# Mutations in a minibinder for a Pseudomonas DUF4262 protein

The target is a DUF4262 domain-containing protein from Pseudomonas, possibly a single domain of it.

Target sequence: MAKHHKGCACCSEGREAFLERLEKIIHEVGHAVITTGSEIAEGTIAMAYTMGLSDQGLPELLLFGIAGEPAMEILNAAADMLRRGELPVDVPVEKLLNLPIVVKAVPPEAAAEYIVQANGRAGRELPALQLVWPDPVGRFAWEPQFDEGFRFQPAPYEKRHVLH

Starting sequence of the 71-residue minibinder: VRFKLAQETDYKTDINASYDPENEFYLVQLILKKDGDLVLLPGLLKKDKSEVNLTDADGKVYTVVMYDDNN

Co-folded model of the target and the binder:
Amino acid sequence: MAKHHKGCACCSEGREAFLERLEKIIHEVGHAVITTGSEIAEGTIAMAYTMGLSDQGLPELLLFGIAGEPAMEILNAAADMLRRGELPVDVPVEKLLNLPIVVKAVPPEAAAEYIVQANGRAGRELPALQLVWPDPVGRFAWEPQFDEGFRFQPAPYEKRHVLH
Amino acid sequence: VRFKLAQETDYKTDINASYDPENEFYLVQLILKKDGDLVLLPGLLKKDKSEVNLTDADGKVYTVVMYDDNN
């Protein structure tokens, strides 16, 4: 399992060995999870995304604001749901966290600045599904009563589609 | 800057934090593995404060403390 979006795992084991390990995971599991922002840093937010779901014609999954093992658990569960056709977009999904998650489609152009390693592996810009989570009382960023103090998740799902 | 839970718990815990420099808040998230389920308790902590109280659905309060980890 990859621990960092870029730079950290490559430094510890060499880029070729890191990529080989990811390919073994993708072969065995069906996807790998890339995480970034494992430490608190000014002006950054934790991010995790899948790599390898595109081999099966599926979008990659993208999650902000949660890092480490919990992020991997959420993305693995969501990937399993996606493979089963049980991860609908634009409606609440109740099985991933105590809070509802709403899945939003992210066009390839908007996803490209985030899912860098997945795009590099695929040789193209891939579409993604972002798992969006709400404020503490369950309101989402697009709702009028959303707690503005919790507006930290990037919203690439709001960007215009090239093909739209 | 580092974060810790001020109390013992039987659950596996993780703490995640992200800083918003414009508003000078930390977004603090306590994540519990409770009976196999992930429970996310988010809160906001102004950088000039030292702790945030996070309350679960049962009313139990968890306190997350911010401290400087300089050696």

The target's site combines a helical stretch (E69, P70, E73 and I74) with loops around E42–I45, G65–A67, L96–L99, W133, P136 and E148–F152. The binder meets it mainly through its second, third and fourth strands.

All structures and changes in binding described here are computed, and none is confirmed by measurement. Each mutant is compared with the parent sequence, meaning the best design so far.

Mutant 1. According to the prediction, L44K makes the binder no better or worse at holding the target. On strand 4, leucine rests against the target's G149 and F150. Lysine keeps both contacts, probably through its hydrocarbon stem, and adds a salt bridge to the target's D147 without a net benefit. The parent sequence keeps leucine.

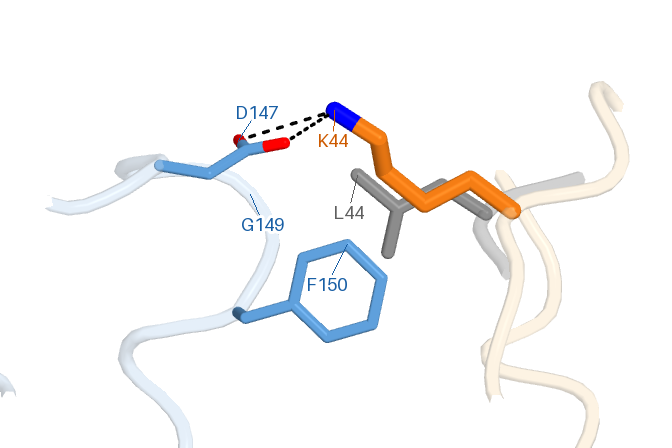
L44K, with the old side chain in gray, the new one in orange and target residues D147, G149 and F150 in blue. Each close-up shows one of several predicted models, with close polar atoms joined by dashes; the description keeps to bonds found in a majority of the models.

Mutant 2. The K12Y mutation is expected to leave this binder less able to bind the target. The loop lysine forms a salt bridge with the target's E69, whereas tyrosine finds no lasting partner. The binder's L38 also loses contact with target E73 and its backbone hydrogen bond to target N98, so the cost need not come from the bridge. Lysine stays.

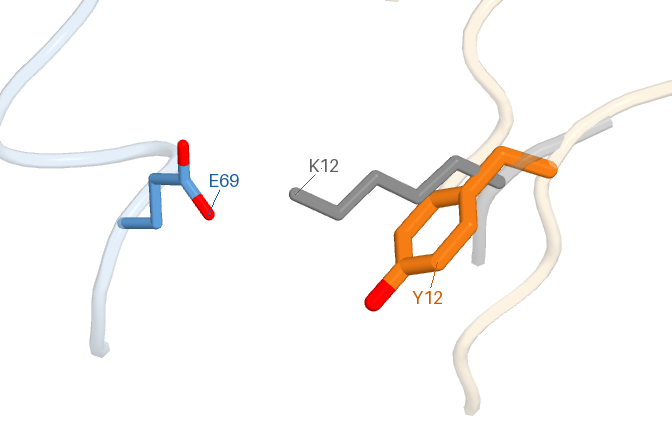
K12Y beside target residue E69.

Mutant 3. The mutation is V39R, and the predicted hold on the target is looser. Both side chains lie against the target's N98 from strand 4. With arginine, the binder's neighbouring L38 loses its backbone hydrogen bond to N98 and its contact with target E73, and the binder's K12 loses its salt bridge. The harm may therefore be indirect, and valine remains.

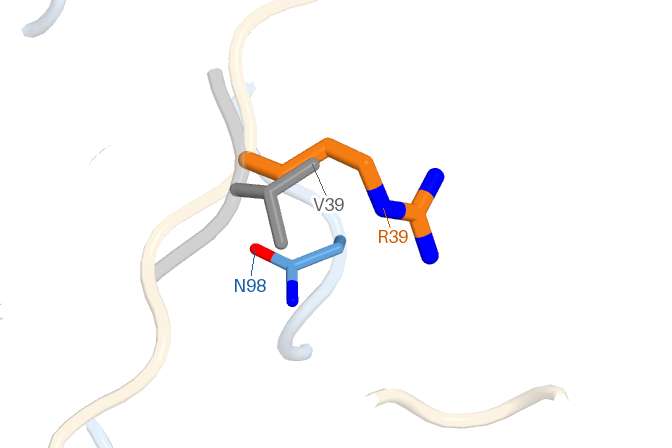
V39R beside target residue N98.

Mutant 4. If K12S is introduced, the computed verdict for binding is essentially no change. Like tyrosine, serine gives up the salt bridge to the target's E69. That bridge thus appears dispensable, and tyrosine's penalty may instead reflect its bulk. With no gain, serine is not adopted.

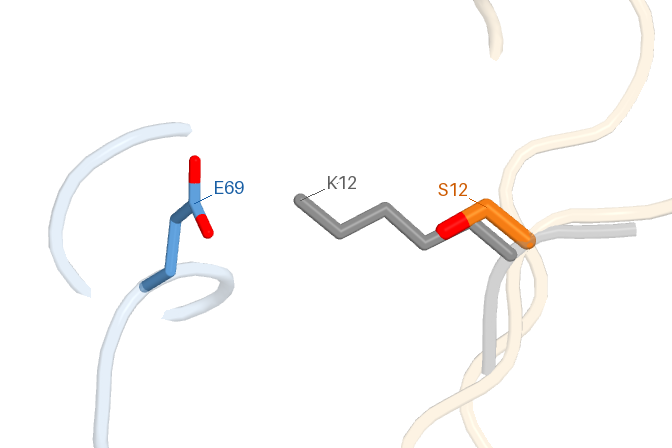
K12S beside target residue E69.

Mutant 5. In the model, V39Q renders the binder less sticky toward the target. Glutamine touches the target's N98 as valine does, but the binder's L38 again parts from target E73. This hints at a disturbance along strand 4, though the contacts do not settle the cause. The mutation is dropped.

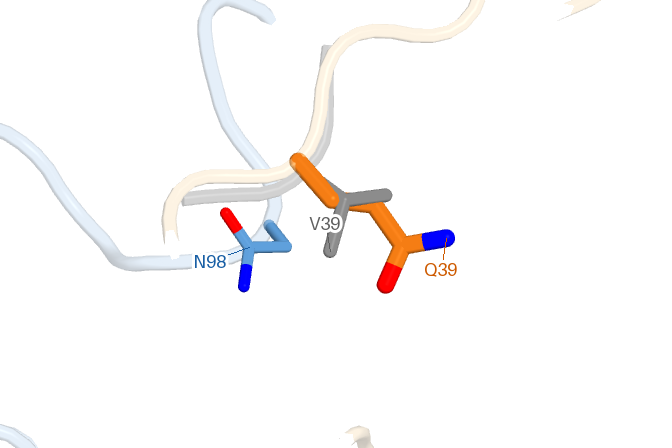
V39Q beside target residue N98.

Mutant 6. Put simply, I31R is predicted to make this binder stick far less tightly. Isoleucine on strand 3 sits against the target's P70. The arginine mutant cannot be placed reliably on the target, so its contacts are unknown. A plausible cause is the cost of pushing a charge into a nonpolar patch. Arginine is set aside.

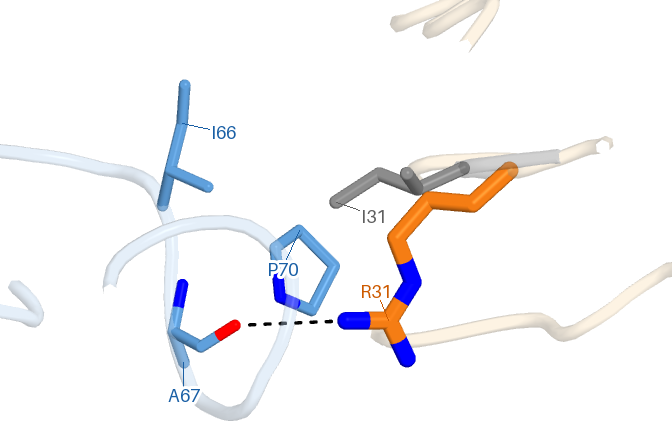
I31R with target residues I66, A67 and P70.

Mutant 7. According to the prediction, I31F makes the binder better at holding the target. Phenylalanine keeps the contact with target P70 and also reaches I66, suggesting that its broad ring covers this hydrophobic patch more fully. The binder's N16 gains a hydrogen bond to the backbone of target A67, while its L38 and L40 pick up target L97 and L99, respectively. I31F joins the parent sequence.

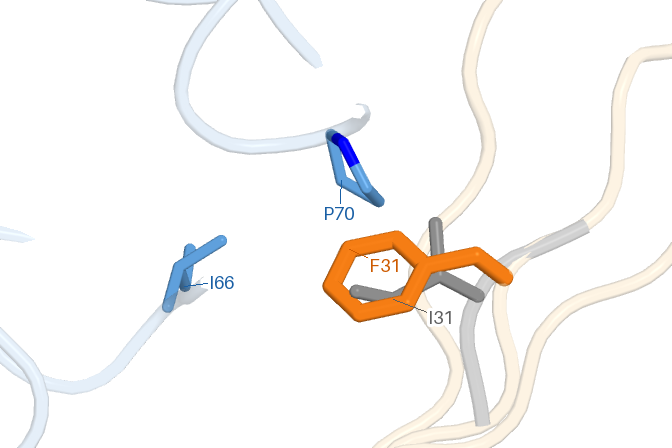
I31F with target residues I66 and P70.

Mutant 8. The F31V mutation is expected to leave the binder less able to bind. Valine still meets the target's P70 but falls short of I66, and the hydrogen bond from binder N16 to target A67 disappears. Being hydrophobic seems insufficient here without enough reach, so phenylalanine stays.

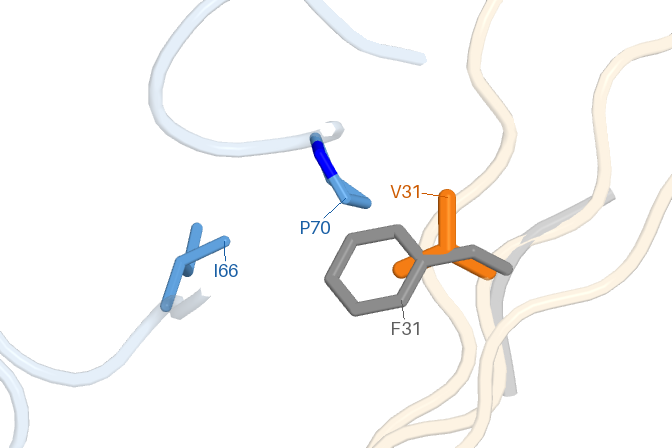
F31V with target residues I66 and P70.

Mutant 9. With V39Y, the modelled hold on the target is neither tighter nor looser. Tyrosine leans on the target's N98 as valine does, while the binder's F3 loses touch with target I40. Since this large ring is tolerated, size alone cannot explain the arginine and glutamine results. The parent sequence retains valine.

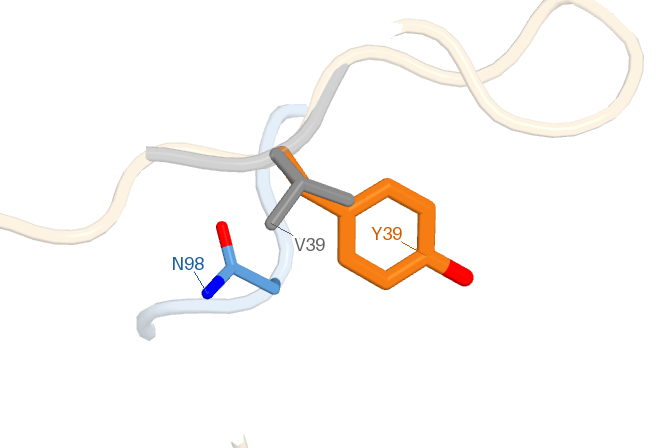
V39Y beside target residue N98.

Mutant 10. If K33R is introduced, the predicted verdict for binding is improvement. From strand 3, both residues form a salt bridge with E73 on the target's helix. Arginine's flat guanidinium group may pair better with that carboxylate. It may also offset the binder's D14, which now touches target P70 and lies near the like charge of E73. K33R is carried forward.

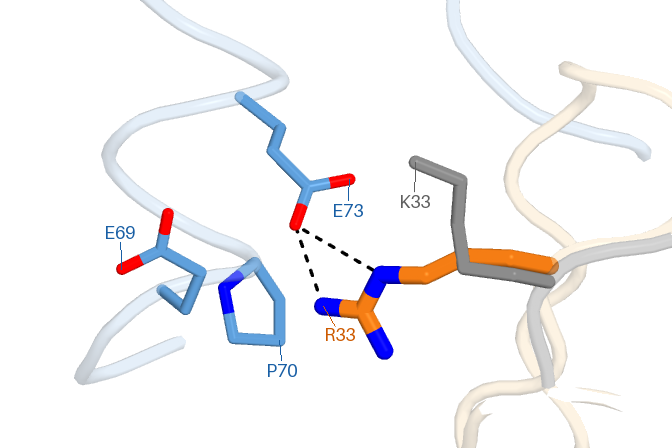
K33R with target residues E69, P70 and E73.

Mutant 11. In the model, A17V renders the binder less sticky toward the target. On strand 2, alanine and valine alike only graze the target's I40. The binder's D14 loses its contact with target P70, but also its unfavorable closeness to E73, so the contacts offer no clear explanation. Alanine remains.

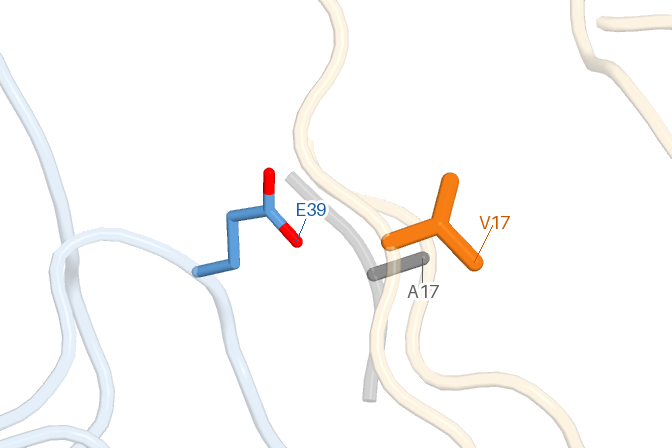
A17V with target residue E39.

Mutant 12. Put simply, N23R is predicted to make this binder stick more tightly. The loop asparagine has no stable partner on the target. Arginine hydrogen-bonds to the backbone of the target's E148 and R151 and lies against G149. Its length and multiple donors probably let it reach carbonyl oxygens that asparagine cannot. N23R enters the parent sequence.

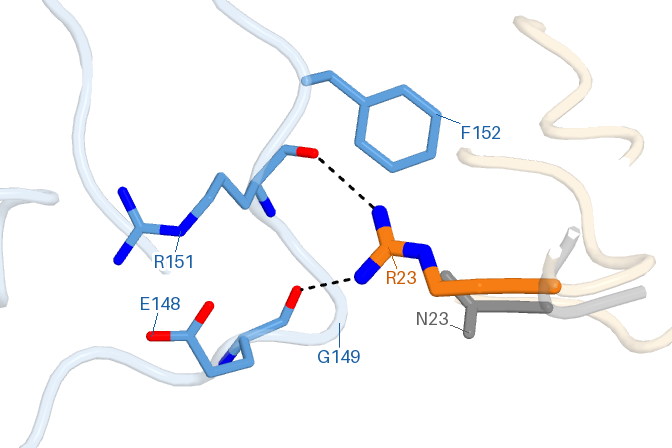
N23R with target residues E148, G149, R151 and F152.

Mutant 13. According to the prediction, L27K makes the binder worse at holding the target. Leucine on strand 3 nestles among the target's W133, F150 and F152, whereas lysine touches only F152. A branched, nonpolar side chain likely suits this aromatic cluster better than a flexible one whose charged tip needs water. Leucine is kept.

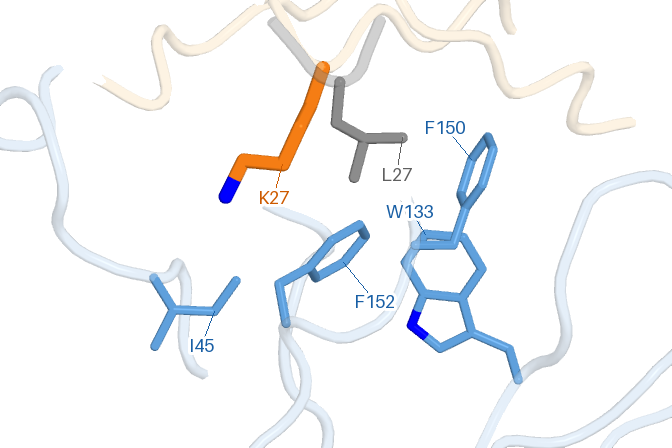
L27K with target residues I45, W133, F150 and F152.

Mutant 14. The P21N mutation is expected to leave the binder about as able to bind as before. The loop proline rests on the target's E42 and G43, while asparagine merely brushes G43. Those contacts apparently contribute little, and the parent sequence is unchanged.

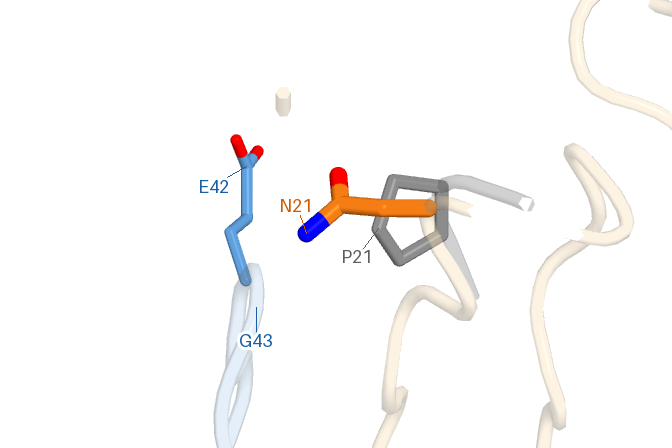
P21N with target residues E42 and G43.

Mutant 15. The mutation is L40K, and the computed hold on the target is much the same. Leucine on strand 4 contacts the target's L97 and L99, whereas lysine contacts I66 and L97. The backbone hydrogen bond to target N98 survives. Lysine's stem may stand in for leucine here, but without an advantage it is not carried forward.

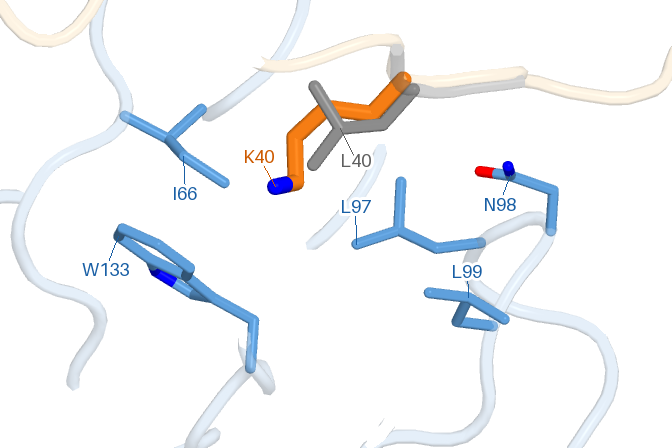
L40K with target residues I66, L97, N98, L99 and W133.

Mutant 16. If F31I is introduced, the predicted verdict for binding is impairment. Isoleucine keeps the target's P70 but loses I66, and binder N16 no longer hydrogen-bonds to target A67. New contacts elsewhere, including those with target W133, apparently do not compensate. Phenylalanine retains its advantage with both new arginines present, and it stays.

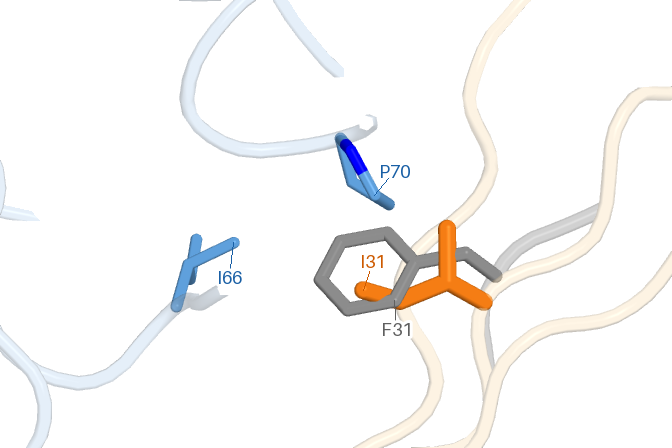
F31I with target residues I66 and P70.

The best design overall carries I31F, K33R and N23R. Its interface is modelled with confidence, and it is predicted to bind far better than the starting sequence.

Final sequence: VRFKLAQETDYKTDINASYDPEREFYLVQLFLRKDGDLVLLPGLLKKDKSEVNLTDADGKVYTVVMYDDNN

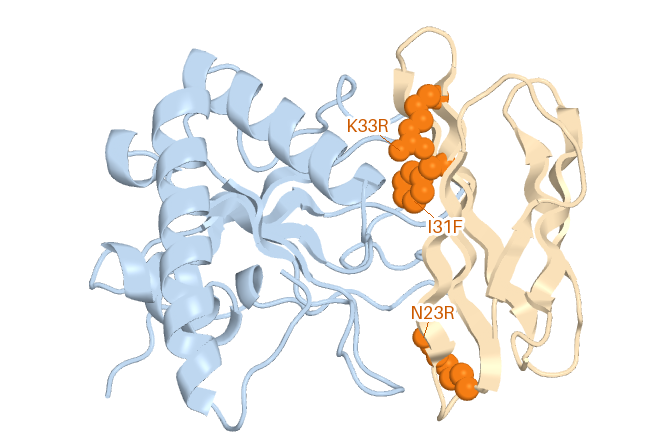
The final complex, with the target in pale blue, the binder in pale orange and the binder's R23, F31 and R33 side chains as orange spheres.

Against this target, the predictions favor two nonpolar anchors on the binder's third strand: phenylalanine at position 31 to span the target's I66 and P70, and leucine at 27 to fit among its W133, F150 and F152. They also favor arginine at binder position 33, paired with target E73, and at 23, reaching the backbone of target E148 and R151.

Binder positions 21, 40 and 44 tolerate the polar replacements tried, as 12 tolerates serine and 39 tyrosine, all without predicted gain. The predictions argue most strongly against arginine at 31. They also disfavor smaller hydrophobic residues there, lysine at 27, tyrosine at 12, valine at 17, and arginine or glutamine at 39.